# Mutating a minibinder against ALKBH1

The target is the nucleic acid dioxygenase ALKBH1.

Target sequence: MAKMAASMVESGEDAFRKIFKFYKRRNPPPDFSDVIDFSKGVPSDKIVPAKLDPAAVSDVEAARVGLQPVRDWRAHGLHGYPGFIFISNPFLRGSQPPWVRQCLKTYPQKPNVCNLDMHMSPSDTQDIWDKSVQGLRRPSSGKREPKTLLERLRWVTLGYHYNWDTKTYSADHYTAFPADLHLLSLHVTAACGFPGFNAEAGILNYYRSDSSLGIHVDESELDHSRPLLSFSFGQSAIFLLGGTCRQDPPTAMFMHSGDMMVMSGQSRLLYHAVPRILPAPQGHPASEMEGCSLGSSLQDSAVVQPVSEEDWAVCSRYIQSSRVNVTVRQVLGPGQSFPQTPSSHQRTDAGQPGGYHDKQEDGETGKRKRSNSCDSADTVET

Starting binder: MSKRQKLAKRATEQYDGPPSLDSFINMLLDALDEGDAEKMAEILDSLTDEERQSAVRQINKSIFGL

The two are predicted to dock like this:
Amino acid sequence: MAKMAASMVESGEDAFRKIFKFYKRRNPPPDFSDVIDFSKGVPSDKIVPAKLDPAAVSDVEAARVGLQPVRDWRAHGLHGYPGFIFISNPFLRGSQPPWVRQCLKTYPQKPNVCNLDMHMSPSDTQDIWDKSVQGLRRPSSGKREPKTLLERLRWVTLGYHYNWDTKTYSADHYTAFPADLHLLSLHVTAACGFPGFNAEAGILNYYRSDSSLGIHVDESELDHSRPLLSFSFGQSAIFLLGGTCRQDPPTAMFMHSGDMMVMSGQSRLLYHAVPRILPAPQGHPASEMEGCSLGSSLQDSAVVQPVSEEDWAVCSRYIQSSRVNVTVRQVLGPGQSFPQTPSSHQRTDAGQPGGYHDKQEDGETGKRKRSNSCDSADTVET
Amino acid sequence: MSKRQKLAKRATEQYDGPPSLDSFINMLLDALDEGDAEKMAEILDSLTDEERQSAVRQINKSIFGL
């Protein structure tokens, strides 16, 4: 082991990783001039028009989830990345705070799963928000303050939970996917040409100012023909999008609060990473959110409620130095069900598009009750 | 904690995401850059045989273009 490991140190043509390390470097800080900023003028040879379908989502439906009319969205494709769509902050002014509250207060709660569950007892991870708020009330005694549970979050999973040890999704490892996030995901993907998107799995990533997300491909879903939706709030990030091999050098772009990405088609199974978190540019989301009523621009039929001043004091303090990203996935294709026996995880070399197992081993069309209340199981009497 | 649980916790702390084969590969490549053969051995020992085979294959492609 050690002898083989030492011989591997001597060479590498991992262009993605070289660029990842370049942008992660602090001393000296890297030059950002090659990072695409879609909020500014980008040379036309780097971007392509995105095909949106404004008729797929009415203005009223968009507003229910806090979004501008689709015709007003600033969306772009990226040259060399067919199926990639970048949407510059499509949220209505004042509509980001309710979603930030959901990411910090609602989604991390039981029965959803978080990183703390990997090593803490269930009672210790109960009521993360309330325990964290109590921790903020303690006055500093001049000693280093212990981190709150909220500050210790790194990831939360929603819907079908990926079992990293077996590398599978399963029917038995599910919590109800949040209806509000499902509706947001449905509208964004429909506007991008993917009507009927079924939000079945979500991952939230909680970044500190010194955080990163390592190089990876999102290939665990049974159906890769469906897009990935990603969006974030708080501090900005550098996002790297590469190819199917690590030897493909990535394209770097900023992702600011409210920005969204849809990865589909040829861009569905590409390596990507977040090497660096950055202070938000002028008009920091917390600053703009303080200048607006906290969700008062939302319609009465909005799926997320306005944020209380008490909750926003906690949320705004958090996002001043942090970023929260949400990635939403459809796991099953139409008519698919999970295999009843252990399913193969078809991860292939260097992120090659793997054979996503499309087996329906049990052949059942109806869903039985799961250990948690599953919306699809609600069609069966409880 | 088991060796695998410790690996998973370390991966989450280093890269702020759920554990995955990709995160383990990234940790191995970092250890290679540092010349830390003991850390590489600890990571490899915590992998399953299938994971180890996949990681070696991907590292060889990353380093040697094979």
């Amino acid at each position: 082991m050690a002898k083989m490991a030492a011989s591997m140190v001597e060479s590498g043509e991992d262009a993605f990783r070289k660029i990842f390390k370049f942008y992660k470097r602090r001393n000296p800080p890297p030059d950002f001039s090659d990072v695409i900023d879609f909020s500014k003028g980008v040379p036309s040879d780097k971007i392509v028009p995105a095909k949106l379908d404004p008729a797929a989502v009415s203005d009223v439906e968009a507003a229910r989830v806090g979004l501008q009319p689709v015709r007003d969205w600033r969306a772009h494709g990226l040259h060399g990345y067919p199926g990639f769509i970048f949407i510059s902050n499509p949220f209505l002014r004042g509509s980001q705070p309710p979603w930030v509250r959901q990411c910090l207060k609602t989604y991390p709660q039981k029965p959803n799963v978080c990183n703390l569950d990997m090593h803490m007892s269930p009672s210790d991870t109960q009521d993360i928000w309330d325990k964290s708020v109590q921790g903020l009330r303690r006055p500093s005694s001049g000693k280093r303050e212990p981190k709150t549970l909220l500050e210790r979050l790194r990831w939360v999973t929603l819907g079908y939970h990926y079992n990293w040890d077996t590398k599978t999704y399963s029917a038995d490892h599910y919590t109800a996917f949040p209806a509000d996030l499902h509706l947001l995901s449905l509208h964004v993907t429909a506007a991008c040409g993917f009507p009927g998107f079924n939000a079945e799995a979500g991952i939230l990533n909680y970044y500190r100012s010194d955080s990163s997300l390592g190089i990876h491909v999102d290939e665990s879903e049974l159906d890769h023909s469906r897009p990935l939706l990603s969006f974030s709030f708080g501090q900005s990030a550098i996002f790297l999008l590469g190819g199917t091999c690590r030897q493909d050098p990535p394209t770097a772009m900023f992702m600011h609060s409210g920005d969204m990405m849809v990865m589909s088609g040829q861009s569905r199974l590409l390596y990507h990473a977040v090497p660096r978190i950055l202070p938000a540019p002028q008009g920091h989301p917390a600053s703009e959110m303080e200048g607006c009523s906290l969700g008062s621009s939302l319609q009465d039929s909005a799926v997320v409620q306005p944020v209380s001043e008490e909750d926003w004091a906690v949320c705004s303090r958090y996002i001043q130095s942090s970023r929260v990203n949400v990635t939403v996935r459809q796991v099953l294709g139409p008519g698919q069900s999970f295999p009843q026996t252990p399913s193969s995880h078809q991860r292939t070399d260097a992120g090659q598009p793997g054979g996503y197992h499309d087996k329906q081993e049990d052949g059942e069309t109806g869903k039985r009750k799961r250990s948690n209340s599953c919306d699809s199981a609600d069609t069966v009497e409880t | 904690m088991s060796k695998r649980q410790k690996l998973a916790k370390r991966a989450t702390e280093q890269y702020d995401g759920p554990p995955s084969l990709d995160s383990f590969i990234n940790m191995l490549l970092d250890a290679l850059d540092e010349g830390d053969a003991e850390k590489m051995a600890e990571i490899l020992d915590s992998l399953t045989d299938e994971e180890r085979q996949s990681a070696v294959r991907q590292i060889n492609k990353s380093i040697f273009g094979l």

Every structure and binding outcome here comes from computation, and none is an experimental measurement.

## 1. K9I

Problem: Lys9, in the binder's first helix, rests against target His119. After K9I, is the binder predicted to bind more or less avidly?

Solution: Apparently neither; predicted binding looks unchanged. Ile9 touches target Met118 as well as His119. The binder shifts, so that its Gln5 gains a hydrogen bond to the Met118 backbone while its Phe24 loses contact with target Trp164. These changes may offset each other. The starting binder remains the template, the best design so far and the base for the next mutation.

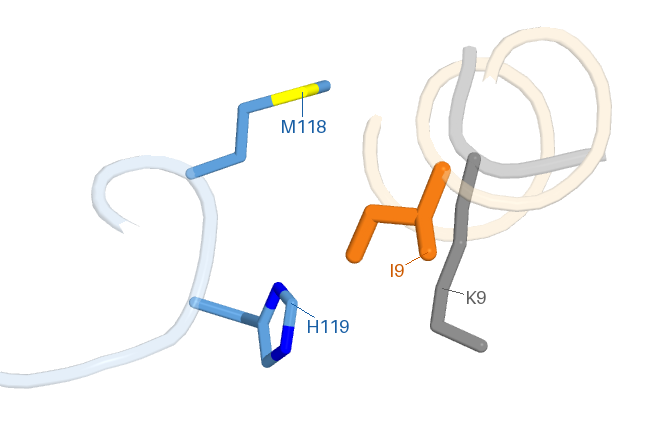
K9I beside target Met118 and His119, with the old side chain in gray, the new one in orange and target residues in blue. In every panel, a dashed line is a polar contact in that particular model; only those that persist from model to model count as bonds in the text.

## 2. L29T

Problem: Binder Leu29, in helix 2, lies against target Arg17, with a backbone hydrogen bond between them. If you try L29T, what outcome for binding do you anticipate?

Solution: A steep predicted decline, so the template keeps Leu29. Thr29 still touches and hydrogen-bonds to Arg17, and in the shifted pose binder Ser62 gains contacts with target Arg246 and Gln247. The contacts do not explain the loss, though leucine may cover the hydrocarbon stretch of arginine better than short, polar threonine can.

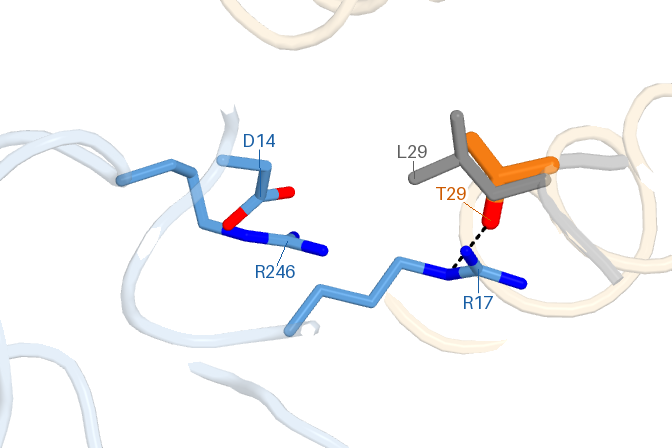
L29T with target Asp14, Arg17 and Arg246.

## 3. N26Y and R57L

Problem: Binder Asn26, in helix 2, hydrogen-bonds to target Arg246 and the backbone of target Ile215. Binder Arg57, in helix 4, has no consistent contact. Before N26Y and R57L go on the order sheet, are they expected to hurt binding?

Solution: Yes, predicted binding suffers badly, and both are dropped. The binder can no longer be placed reliably on the target. A bulky tyrosine may not fit where the compact amide makes its hydrogen bonds, but its effect cannot be separated from that of R57L.

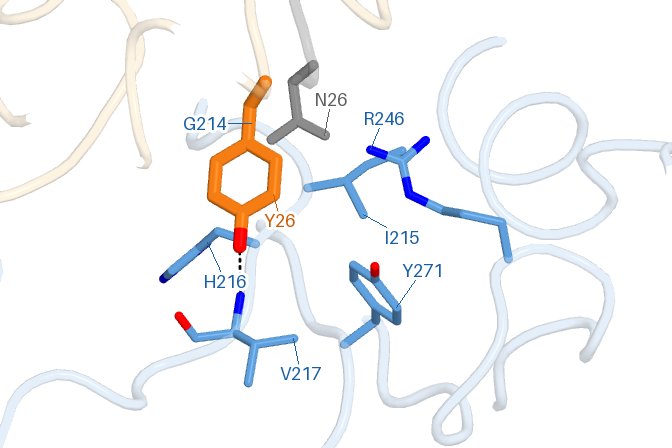
N26Y among target Gly214, Ile215, His216, Val217, Arg246 and Tyr271.

## 4. D16S

Problem: Asp16 sits in the loop after the binder's first helix. On the target, it forms salt bridges with Arg154 and Arg208, a hydrogen bond with Ser211 and a backbone hydrogen bond with Asn205. With D16S, does the modelled binder hold on more firmly?

Solution: Yes, more firmly by prediction, and this design becomes the template. Ser16 gives up the salt bridges but keeps the Asn205 bond. It also hydrogen-bonds to the backbone of target Tyr206, nestles against Tyr207 and pairs backbone to backbone with Ser212. As the pose adjusts, binder Tyr15 reaches target Leu213. A small, uncharged residue probably lets the loop settle closer to the target's strand, and that fit seems to outweigh the charge pairing.

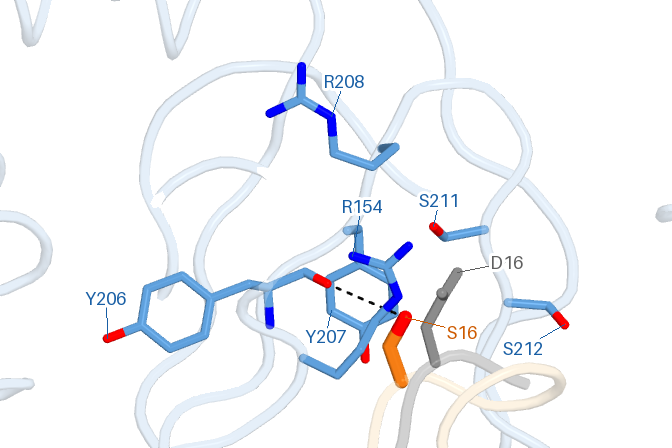
D16S with target Arg154, Tyr206, Tyr207, Arg208, Ser211 and Ser212.

## 5. Q5R and E51I

Problem: In the template, Gln5 of helix 1 has no stable partner, and Glu51 of helix 4 only grazes target Lys167. After Q5R and E51I, is binding expected to be more or less avid?

Solution: Less avid, the prediction suggests, and neither mutation is kept. Arg5 brushes target Met118, Ile51 leans on target Trp164, and binder Pro19 picks up target Trp155 as the pose moves. These added contacts do not account for the decline. The new pose may fit less well overall, and either mutation could be responsible.

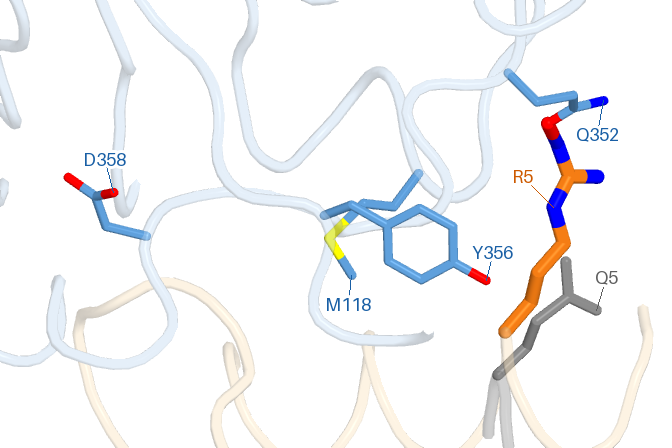
Q5R with target Met118, Gln352, Tyr356 and Asp358.

## 6. D33L and E51K

Problem: Binder Asp33, in helix 2, forms salt bridges with target Arg17 and Lys21, while binder Glu51 lies just within reach of target Lys167. What do you anticipate from D33L with E51K?

Solution: A large drop in predicted binding, which leaves the template as it is. No dependable bound arrangement emerges. Electrostatics offers a plausible reason: leucine cannot pair with the two basic residues, and Lys51 would bring a positive charge near Lys167. The share due to each mutation is unknown.

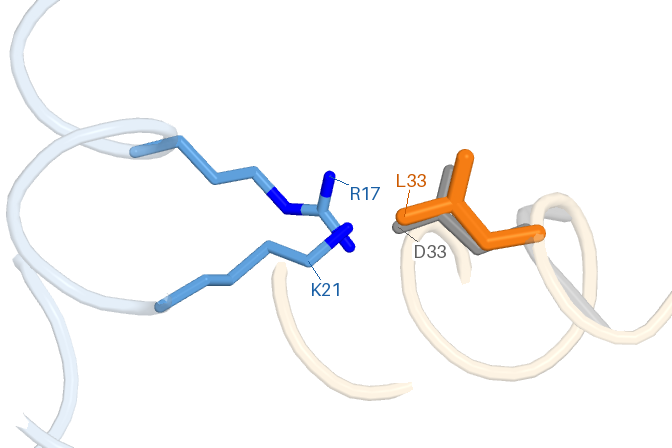
D33L overlaid on the template's pose, beside target Arg17 and Lys21.

## 7. R4M and P19I

Problem: Binder Arg4, in helix 1, and Pro19, in the loop, both contact target Trp164, and Arg4 also forms a salt bridge with target Asp165. Before ordering R4M with P19I, should we expect harm to binding?

Solution: Yes, computed binding falls sharply, and the pair is discarded. The binder's position becomes too uncertain to read contacts from. Proline restricts the backbone, so replacing it may disturb the loop's shape, although the loss of the Arg4 charge could also contribute.

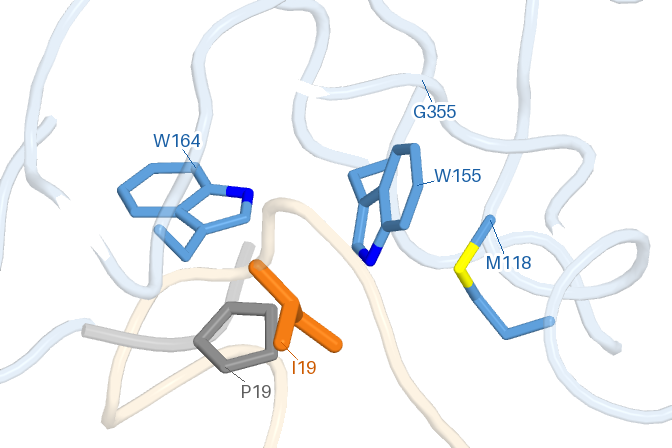
P19I with target Met118, Trp155, Trp164 and Gly355.

## 8. A8V

Problem: Binder Ala8, in helix 1, sits against target Trp164. Given A8V, is the binder predicted to grip the target more firmly?

Solution: No, less firmly in the model, so Ala8 stays. Val8 contacts target Met118 instead of Trp164, the binder moves, and its Thr12 loses a hydrogen bond to target Trp155. The space beside the tryptophan ring seems to suit a methyl group, with branched valine nudging the helix out of place.

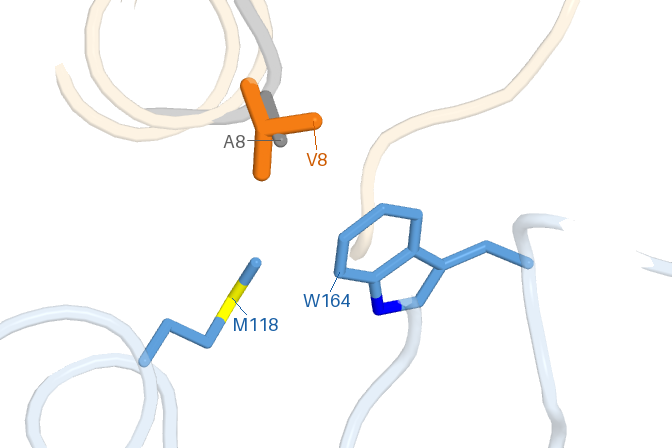
A8V with target Met118 and Trp164.

## 9. S2T and L21V

Problem: Ser2, near the binder's N-terminus, makes no lasting contact, and Leu21, in helix 2, skims target Lys167. Do S2T and L21V make predicted binding more or less avid?

Solution: Neither, it seems; computed binding is about the same, and the template stands. Thr2 also lacks a regular partner, while Val21 rests more fully on Lys167. Both mutations conserve the side chain's character at apparently peripheral positions, which may be why they matter little.

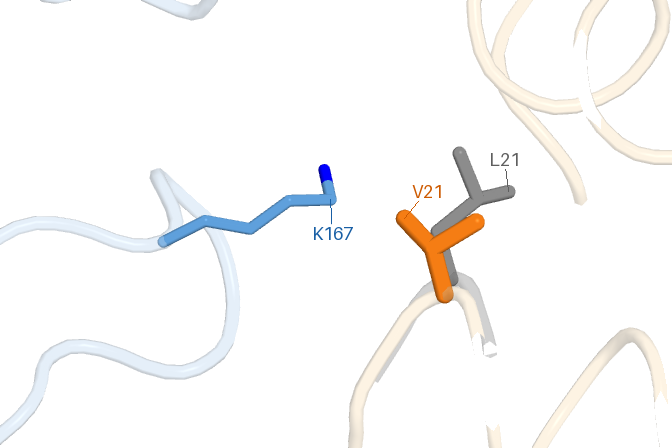
L21V beside target Lys167.

## 10. R4L and E51N

Problem: Binder Arg4 lies on target Trp164 and pairs with Asp165, and binder Glu51 lightly contacts target Lys167. If you try R4L with E51N, what outcome do you expect?

Solution: Essentially no predicted change, and neither is carried forward. Leu4 keeps the Trp164 contact without the salt bridge, and Asn51 still grazes Lys167. Unless the mutations compensate for each other, neither charge is essential. This also points toward P19I as the likelier cause of the loss in design 7, without proving it.

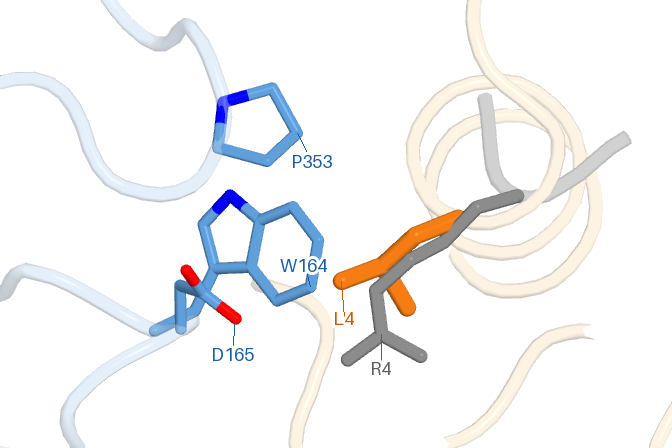
R4L with target Trp164, Asp165 and Pro353.

## 11. Q5E and S16A

Problem: Binder Gln5 has no persistent contact, whereas Ser16 engages target Asn205, Tyr206, Tyr207 and Ser212. Before Q5E and S16A are ordered, does the prediction say they hurt binding?

Solution: No, they are predicted to be essentially neutral, and the template retains Gln5 and Ser16. Glu5 finds no stable partner. Ala16 loses the hydrogen bond to Tyr206 but preserves the other contacts, and binder Arg4 adds a hydrogen bond to the backbone of target Asp165. The benefit of D16S therefore probably owes more to small size or lack of charge than to the hydroxyl.

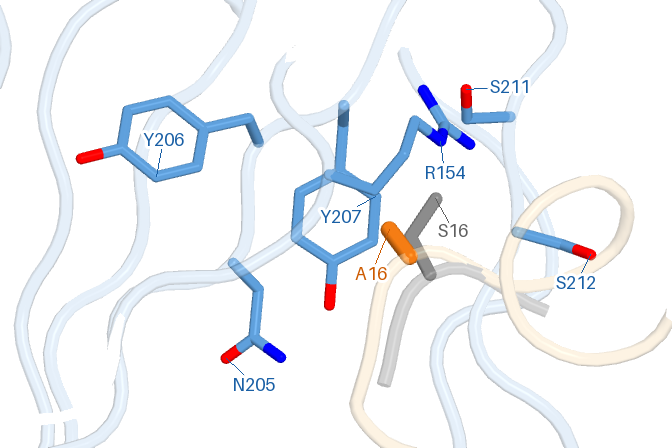
S16A with target Arg154, Asn205, Tyr206, Tyr207, Ser211 and Ser212.

## 12. E13D and Q14E

Problem: At the end of binder helix 1, Glu13 has no regular contact and Gln14 just reaches target Ser212. With E13D and Q14E, is a firmer hold expected?

Solution: Yes, the predicted hold is firmer, and both mutations join the template. In a shifted pose, Asp13 makes a backbone hydrogen bond with target Arg154, and Glu14 brushes both Arg154 and Ser212. The new bond and the extra negative charge near an arginine may both help, but neither mutation is tested alone.

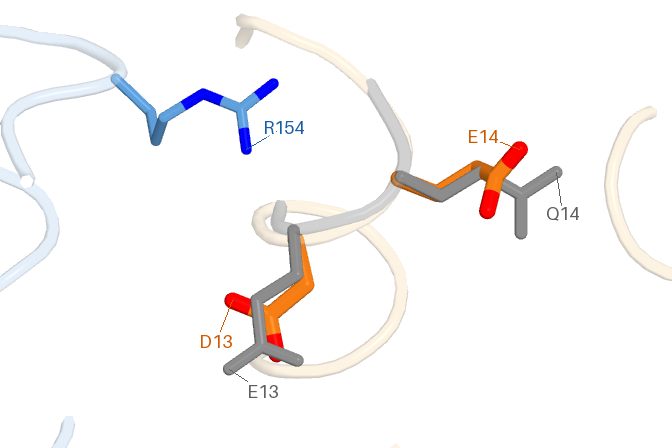
E13D and Q14E beside target Arg154.

## 13. P19D

Problem: Pro19, in the binder's loop, rests on target Trp164. After P19D, does the modelled binder bind more or less avidly?

Solution: Far less avidly, by prediction, so Pro19 stays. The model finds no convincing placement for the binder. Aspartate likely both loosens the loop and puts a charge against an aromatic surface better matched by proline's nonpolar ring.

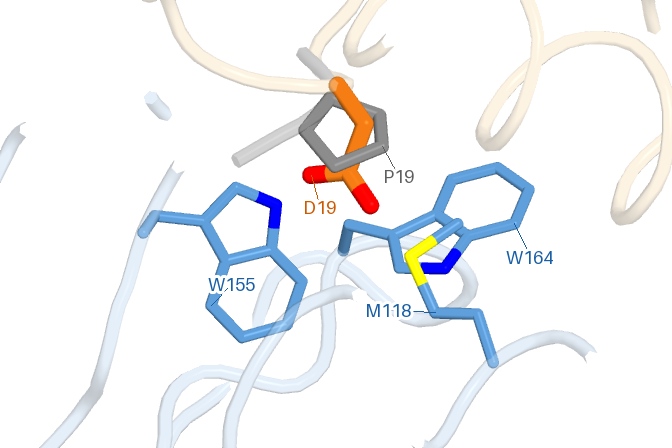
P19D overlaid on the template's pose, with target Met118, Trp155 and Trp164.

## The resulting design and what ALKBH1 favors

The best design carries E13D, Q14E and D16S, and its predicted binding is far better than that of the starting binder.

Final sequence: MSKRQKLAKRATDEYSGPPSLDSFINMLLDALDEGDAEKMAEILDSLTDEERQSAVRQINKSIFGL

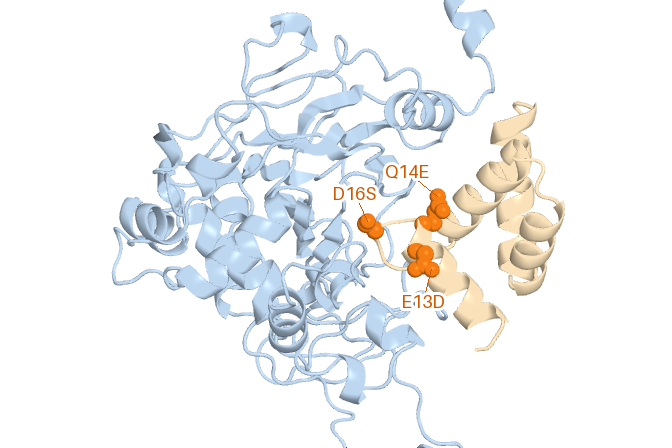
The final complex, with the target in pale blue, the binder in pale orange and the side chains changed by E13D, Q14E and D16S as orange spheres.

The predictions favor a small, uncharged residue at binder position 16, serine or alanine, where the loop makes backbone hydrogen bonds with target Asn205 and Ser212. Nearby, they favor the acidic pair Asp13 and Glu14 beside target Arg154. Against target Trp164, they prefer the binder's compact, nonpolar Ala8 and Pro19, and against target Arg17, its Leu29. They also support keeping polar Asn26 by target Ile215 and Arg246, and acidic Asp33 by target Arg17 and Lys21, though that evidence comes from paired mutations.

Binder positions 2, 4, 5, 9, 21 and 51 each accept at least one substitution with little predicted effect. The changes to avoid, by these predictions, are added bulk at position 8, an acid in place of Pro19 and a short polar residue at 29, and probably also a large ring at 26 or the loss of charge at 33.